The starting design is an antibody Fv, made of heavy-chain (HC) and light-chain (LC) variable domains, modelled against the transcriptional repressor DicA from Sodalis. All structures and outcomes here are computed, so a change in binding is a prediction and never a measurement.

Target sequence: MTLAELVKKRRRELGLTQVKAAALAVIRQQSWGNIEEGKTSKPRNIVGIASALQCSPDWLMNGGPC

Starting design: VH: EVQLQQPGPVLVKPGPSVKISCKASGFTSTNFYMHWVKQSHGKSLEWIGLVSTYNGNAYYNQQFKGKATLTVDTSSSTAYMDLNSLTSEDSAVYYCTRLHGYGTDLGVWGTGTTVTVSS VL: QIVLTQSPALMAASPGEKVTITCSVSSSISTSSLHWYQQKSETSPKPWIYGTSNLASGVPVRFSGSGSGTSYSLTISSMEAEDAATYYCQQDLEFPLTFGGGTKLEIK

Structure prediction before any mutation:
């Protein structure tokens, strides 16, 4: 699965809107949306994004179970 | 079966703090957000904030920043809310909850803790 | 923040009557972000309807939900005595999460 697909799937599993997920990651909603659209392959705030999705940064970069 | 057990009613004086526990049992997933909700007089419901059971990170309603502190102890499956500087305005029922649970049976609410602040 | 206004605040219905409770939202939200809870006296709220129209587990089929944008409703097709409760709408589109003020529904 791509980063975009992993992020979208996990966000939906947690029942988060992009607005809330971005707030939890301390990034703008547009930045979150760009990840899910495949426009960002190496996001600068990987730790914040992984934290919002309640998974390790390793899962985001390498896949596998969350 | 997932259950969220909270302590029974507490009577406290203005000024000090109170810490309310929320013991989770029957969890099949370890990673979720625990929410806290205040209900005044059995009427209005106010969202206090949430805490991640994965890493303990919390996010607060601005109205409750500085009033409430949300924590989790993953080893005991227990979430906590600390209310400081108690006034009569803090008298309410407090719930820990997973809200609607996305249609699953995980949409459970705690038993509720009535806090009464009186001089 | 997003304000939810419920109407009416209090109502009564006879067995068999159709009941409609409304939730007005201060700005447009997604239908996936509007939820309803049932609360009976001295008990915790229970998830009732999620994502506008999906019934939570165990909710009788006489309940339904609808709406879009800024206007949402909960409908009971035929009132039963066990339906007497307070109903709250709630949005989770964005933080802070907010609830309506509640509609207390009594049986006549």
């Amino acid at each position: 699965m791509t980063l975009a697909e992993l992020v979208k799937k996990r966000r939906r599993e947690l029942g988060l809107t992009q607005v809330k997920a971005a707030a939890l990651a301390v990034i703008r909603q547009q930045s979150w949306g760009n990840i899910e659209e495949g426009k960002t392959s190496k996001p600068r705030n990987i730790v914040g994004i992984a934290s919002a999705l309640q998974c390790s940064p390793d899962w985001l970069m390498n896949g596998g179970p969350c | 079966e997932v259950q969220l057990q909270q302590p029974g009613p507490v009577l406290v004086k203005p000024g000090p703090s109170v810490k309310i526990s929320c013991k989770a049992s029957g969890f099949t997933s370890t990673n979720f957000y625990m929410h806290w909700v205040k209900q005044s007089h059995g009427k209005s419901l106010e969202w206090i904030g949430l805490v991640s059971t994965y890493n303990g990170n919390a996010y607060y309603n601005q109205q409750f920043k500085g009033k409430a502190t949300l924590t989790v102890d993953t080893s005991s499956s227990t979430a906590y809310m600390d209310l400081n500087s108690l006034t009569s305005e803090d008298s309410a029922v407090y719930y820990c909850t997973r809200l609607h649970g996305y249609g699953t049976d995980l949409g459970v609410w705690g038993t509720g803790t009535t806090v009464t602040v009186s001089s | 923040q997003i304000v939810l206004t419920q109407s009416p605040a209090l109502m009564a219905a006879s067995p068999g009557e159709k009941v409609t409770i409304t939730c007005s939202v201060s700005s447009s939200i997604s239908t996936s972000s509007l939820h309803w809870y049932q609360q009976k006296s001295e008990t915790s709220p229970k998830p009732w309807i999620y994502g506008t129209s999906n019934l939570a587990s165990g909710v009788p089929v006489r309940f339904s939900g609808s709406g879009s944008g800024t206007s949402y409703s909960l409908t009971i097709s035929s009132m039963e005595a066990e339906d007497a409760a307070t109903y709250y709408c709630q949005q989770d589109l964005e933080f802070p999460l907010t609830f309506g003020g509640g509609t207390k529904l009594e049986i006549k």

Numbering runs sequentially along each chain rather than by an antibody scheme. Residues marked HC or LC are the binder's, and all others are the target's.

HC Tyr33 rests on Leu16, Leu24 and Gln54 and hydrogen bonds to the Ala52 backbone. Gln54, in a target loop, also forms hydrogen bonds with HC Ser52 and the HC Phe32 backbone. HC Tyr54 lies against that loop, HC Asn55 and HC Asn57 hydrogen bond to Ser51, and HC Tyr102 covers Leu14 and Gly15. HC Tyr59 and LC Phe95 share the helical patch of Ala23 and Leu24. Nearby, LC Asp92 pairs with Lys20, and the LC Leu93 backbone bonds to Thr17.

Each variant is built on and compared with the template, the best design so far.

What does HC Tyr54Arg do in CDR-H2?

Result: A large loss of affinity is predicted. The tyrosine lies against Gln54 and Cys55 and hydrogen bonds to the Ser56 backbone. With arginine the complex cannot be modelled reliably, so its new contacts are unknown. A flexible, charged chain may be a poor substitute for a flat ring on this loop.

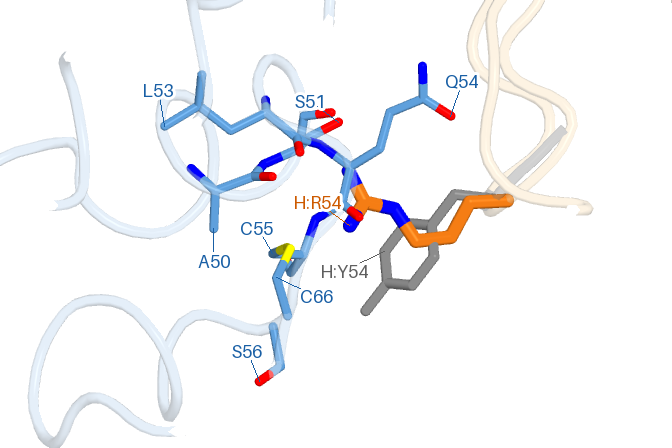
HC Tyr54Arg is overlaid on the template's pose near target Gln54, Cys55 and Ser56, with the old side chain gray, the new one orange and target residues blue. The close-ups each come from a single predicted structure, whose polar contacts are dashed; some don't hold up in repeat predictions, and the text doesn't count them.

How does HC Asn31Arg fare in CDR-H1?

Result: This mutation is expected to enhance affinity. Asparagine only grazes Arg10, Leu14 and Gln54, whereas arginine lies against Gln54 and hydrogen bonds to the backbones of Gln54 and Cys66. Its reach and hydrogen-bond donors apparently outweigh the nearby like charge of Arg10. The variant becomes the template.

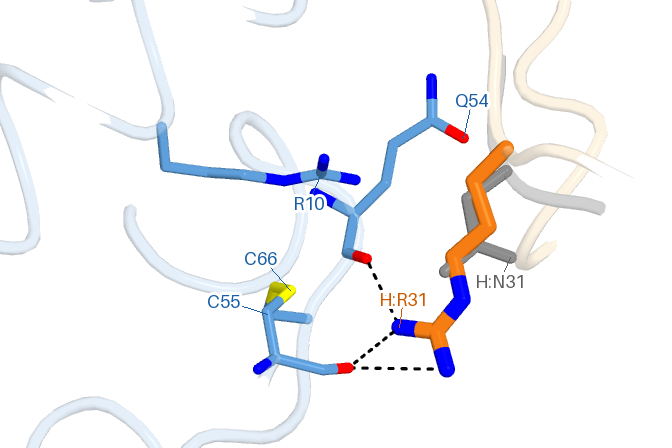
HC Asn31Arg is shown with target Arg10, Gln54, Cys55 and Cys66.

What about HC Arg31Lys at the same position?

Result: The modelled interface deteriorates sharply. Lysine keeps the bond to the Cys66 backbone, and its own backbone bonds to Arg10, but the contacts with Gln54 disappear. Elsewhere, HC Ser52 settles against Gln54 and HC Tyr54 loses its bond to Ser56. Positive charge alone seems insufficient, and arginine's broad guanidinium group may be what bridges the site.

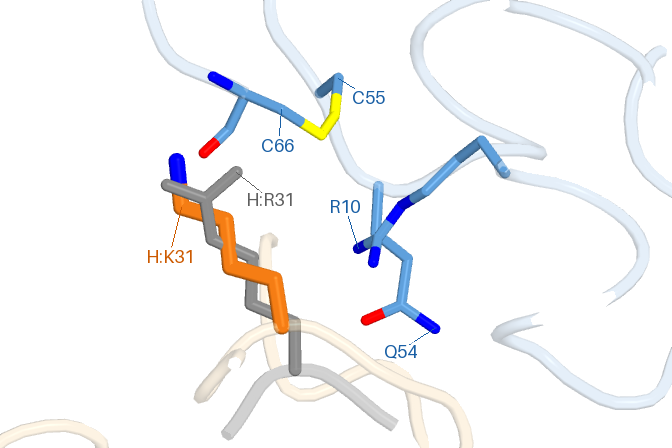
HC Arg31Lys is shown with target Arg10, Gln54, Cys55 and Cys66.

In CDR-L3, what follows from LC Phe95Met?

Result: The variant comes out far behind in the prediction. Phenylalanine covers Lys20, Ala23 and Leu24, while methionine yields no dependable binding pose. Although also hydrophobic, it may lack the rigid shape that suits this helix face.

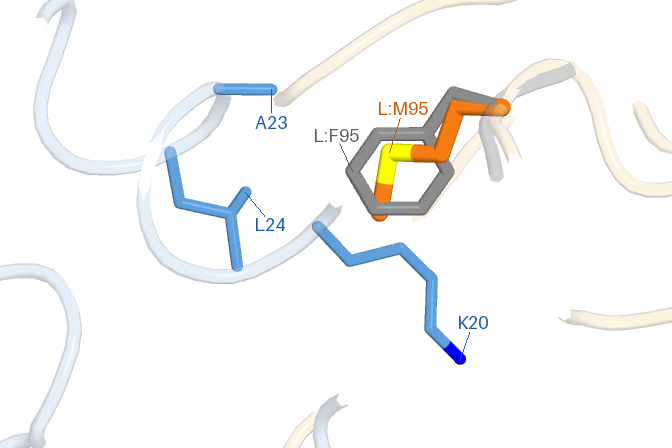
LC Phe95Met is overlaid on the template's pose beside target Lys20, Ala23 and Leu24.

How does the complex respond to HC Thr53Ser in CDR-H2?

Result: This change is predicted to be highly damaging. Threonine only brushes Gln54, yet with serine the placement of the antibody becomes uncertain. The contacts do not explain this, though the branched side chain might help shape the CDR.

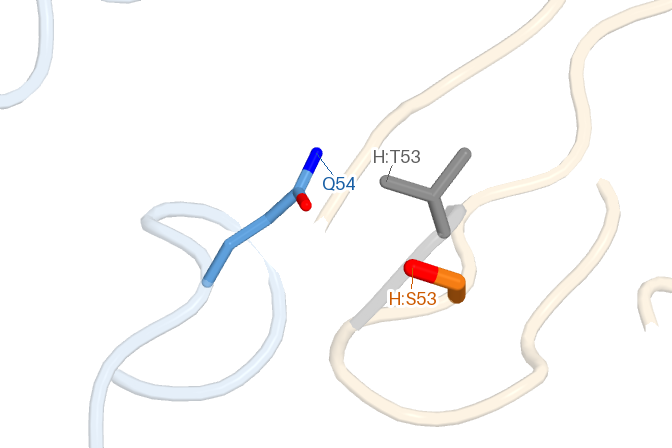
HC Thr53Ser is overlaid on the template's pose beside target Gln54.

What is the effect of LC Glu94Leu in CDR-L3?

Result: It is expected to reduce affinity greatly. Glutamate makes only glancing contact with Val19 and Lys20, and the leucine variant has no trustworthy pose. So little contact hardly accounts for the loss, but a negative charge near Lys20 may be useful.

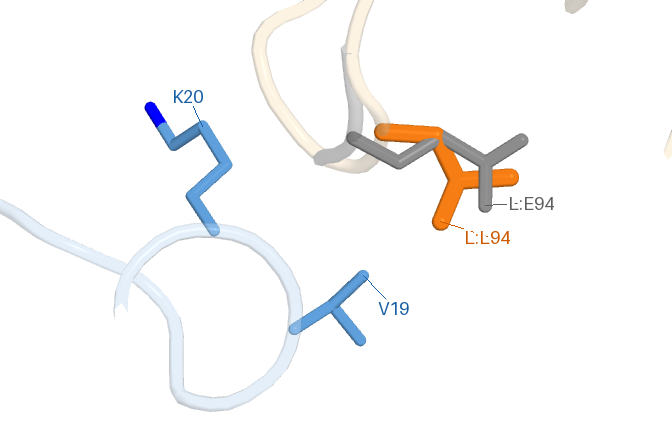
LC Glu94Leu is overlaid on the template's pose beside target Val19 and Lys20.

Where does LC Phe95Trp stand?

Result: The prediction puts it far behind, with no reliable pose to replace phenylalanine's fit against Lys20, Ala23 and Leu24. Taken with methionine, the larger ring suggests that this spot needs a particular size and shape as well as hydrophobicity.

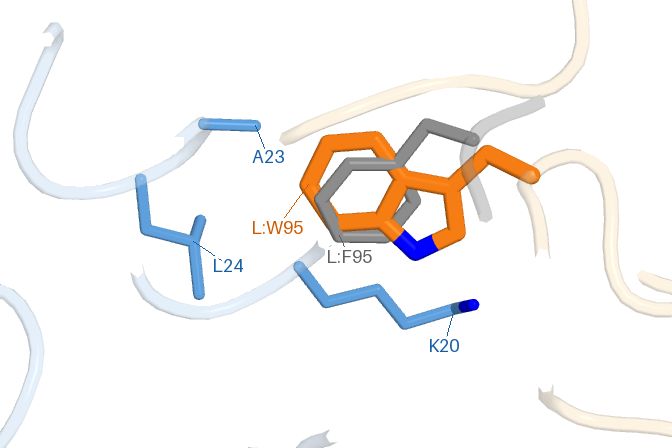
LC Phe95Trp is shown with target Lys20, Ala23 and Leu24.

Back in CDR-H2, what does HC Tyr54Asp bring?

Result: It brings a large predicted loss, and the binding mode is left unresolved. Aspartate is probably too short and polar to cover Gln54 and Cys55 as tyrosine does. Neither charge tried here stands in for the ring.

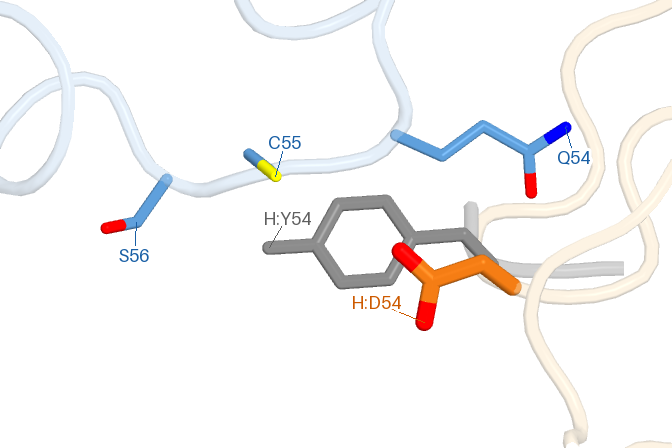
HC Tyr54Asp is overlaid on the template's pose near target Gln54, Cys55 and Ser56.

What happens with HC Phe32Gln in CDR-H1?

Result: The modelled interface deteriorates severely, and no convincing pose emerges. Phenylalanine bonds to Gln54 through its backbone, which glutamine could also do. The ring may therefore matter indirectly, by holding that backbone in position.

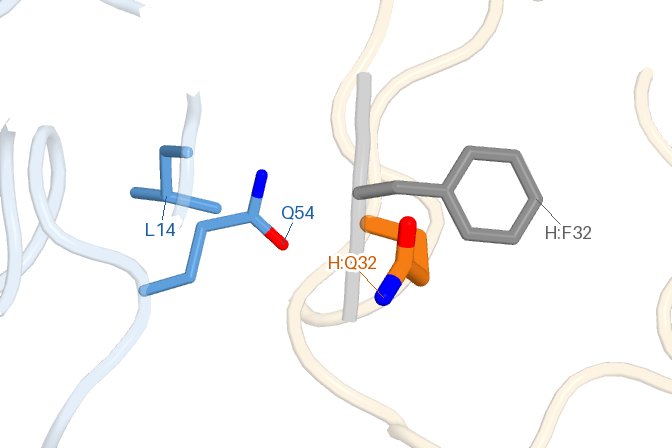
HC Phe32Gln is overlaid on the template's pose near target Leu14 and Gln54.

How does HC Asn55Ser compare in CDR-H2?

Result: Affinity is expected to fall. Asparagine hydrogen bonds to Ser51, whereas serine scarcely reaches it. Both are polar, so the difference probably lies in the longer reach of the amide.

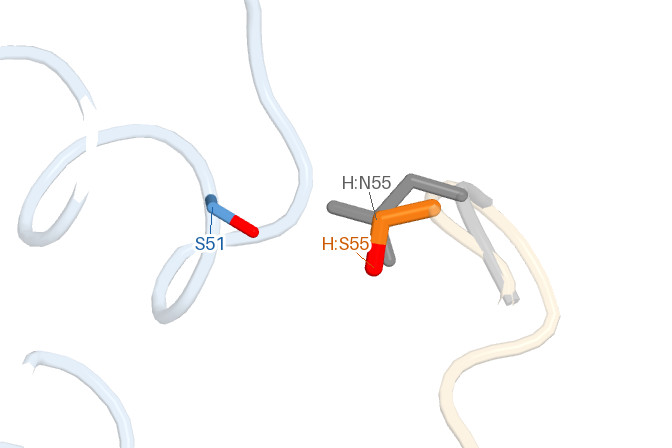
HC Asn55Ser is shown with target Ser51.

What does HC Tyr54His give?

Result: A steep loss is predicted, with the pose too uncertain to interpret. Histidine is aromatic, but smaller and without the hydroxyl. With arginine and aspartate, it suggests that the surface at Gln54 and Cys55 suits tyrosine's full size and shape.

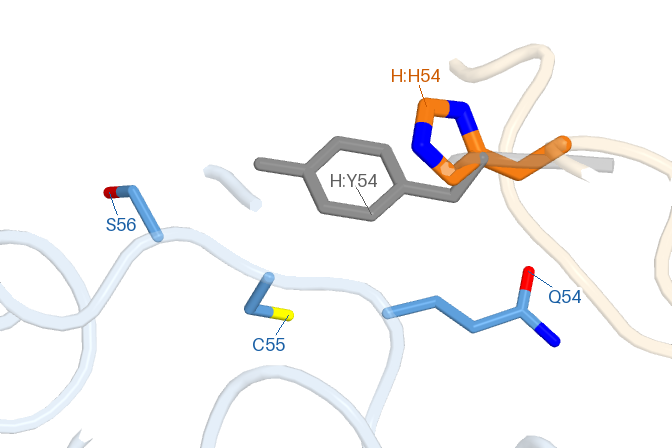
HC Tyr54His is shown with target Gln54, Cys55 and Ser56.

And HC Arg31His in CDR-H1?

Result: It comes out behind in the prediction. Like the original asparagine, histidine only skims Arg10, Leu14 and Gln54, giving up arginine's bonds to the Gln54 and Cys66 backbones. It seems too short, although the contacts do not explain why the predicted loss is smaller than with lysine.

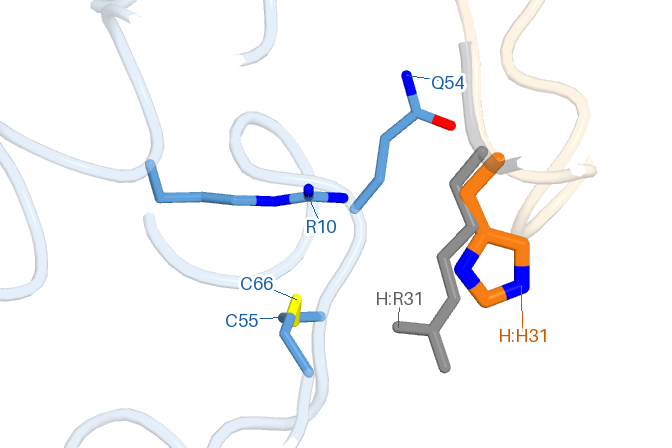
HC Arg31His is shown with target Arg10, Gln54, Cys55 and Cys66.

What comes of LC Asp92Gly in CDR-L3?

Result: The mutation is predicted to be very damaging. Aspartate holds Lys20 through a salt bridge and a backbone hydrogen bond, while the glycine variant finds no credible pose. Removing the charge and making the loop more flexible could both contribute.

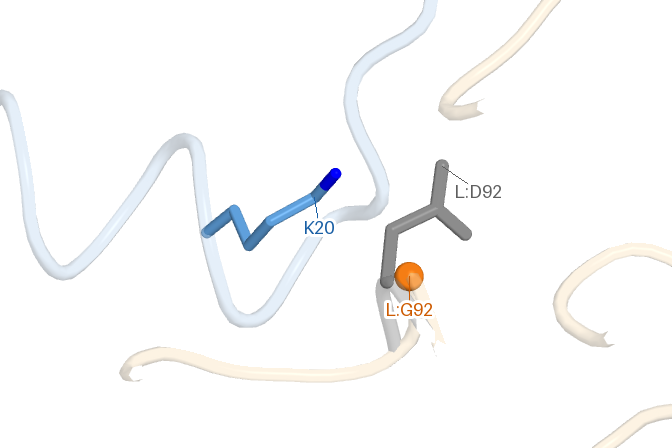
LC Asp92Gly is overlaid on the template's pose beside target Lys20.

In CDR-H3, how does HC His100Ser turn out?

Result: The modelled interface improves. Neither residue touches the target consistently, and hydrogen bonds are lost from HC Ser52 to Gln54 and from HC Tyr102 to the Gly15 backbone. The contacts leave the gain unexplained, but a smaller side chain might let the loop settle differently. The mutation joins HC Asn31Arg in the template.

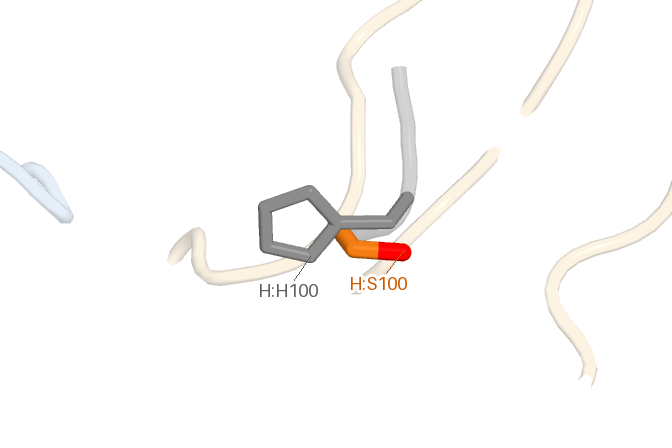
HC His100Ser is shown with no target residue close enough to be drawn.

What does LC Leu97Asp do in CDR-L3?

Result: This mutation is predicted to be advantageous. Leucine hardly meets Lys20, whereas aspartate forms a salt bridge with it. That charge pairing plausibly outweighs the packing lost between HC Arg31 and Gln54, HC Tyr59 and Ala23, and HC Tyr102 and Gly15. The mutation is kept.

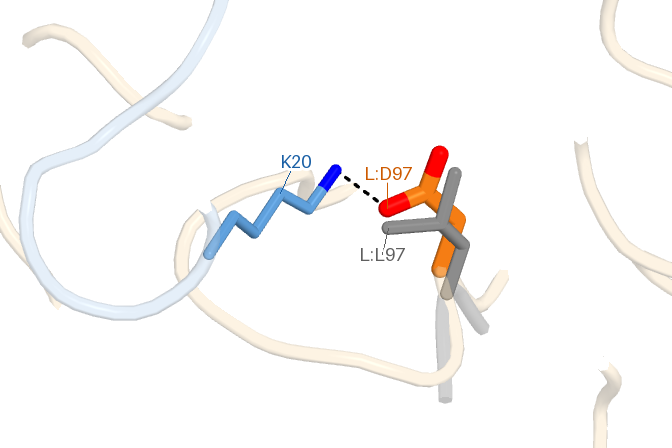
LC Leu97Asp is shown with target Lys20.

The best design overall carries HC Asn31Arg/His100Ser and LC Leu97Asp. It comes out far ahead of the start in the prediction, with a confidently modelled interface.

Final design: VH: EVQLQQPGPVLVKPGPSVKISCKASGFTSTRFYMHWVKQSHGKSLEWIGLVSTYNGNAYYNQQFKGKATLTVDTSSSTAYMDLNSLTSEDSAVYYCTRLSGYGTDLGVWGTGTTVTVSS VL: QIVLTQSPALMAASPGEKVTITCSVSSSISTSSLHWYQQKSETSPKPWIYGTSNLASGVPVRFSGSGSGTSYSLTISSMEAEDAATYYCQQDLEFPDTFGGGTKLEIK

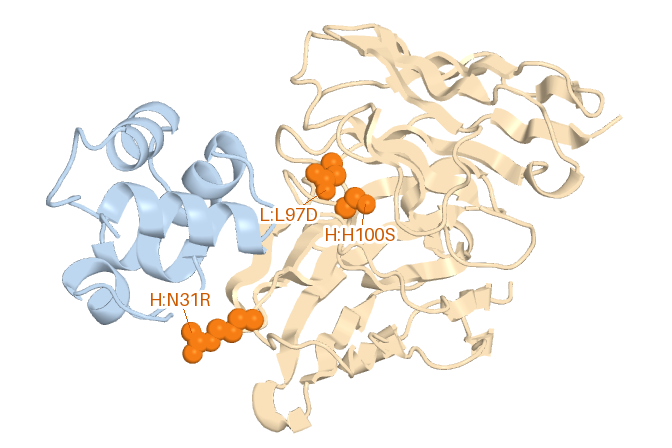
The final complex is shown with the target pale blue, the binder pale orange and the side chains that differ from the start as orange spheres.

For this target, the predictions favor a binder that surrounds Gln54 and its neighbors. That means arginine at HC 31 to reach the Gln54 and Cys66 backbones, phenylalanine at HC 32, and tyrosine at HC 54 against Gln54 and Cys55. Asparagine suits HC 55, opposite Ser51. HC Tyr33, HC Asn57 and HC Tyr59 also carry the interface, as does HC Tyr102, now against Arg12, though none of these is varied.

Around Lys20, the predictions favor phenylalanine at LC 95 and acidic side chains at LC 92, 94 and 97. In the final model, LC Asp97 supplies the salt bridge and LC Asp92 keeps its backbone bond. Away from close contact, threonine at HC 53 and serine at HC 100 are preferred.

The changes to avoid are replacing the aromatic residues at HC 32, HC 54 and LC 95, shortening the side chains that reach for hydrogen bonds, and removing negative charge near Lys20. Even similar-looking swaps, such as arginine to lysine or threonine to serine, can carry a large predicted cost.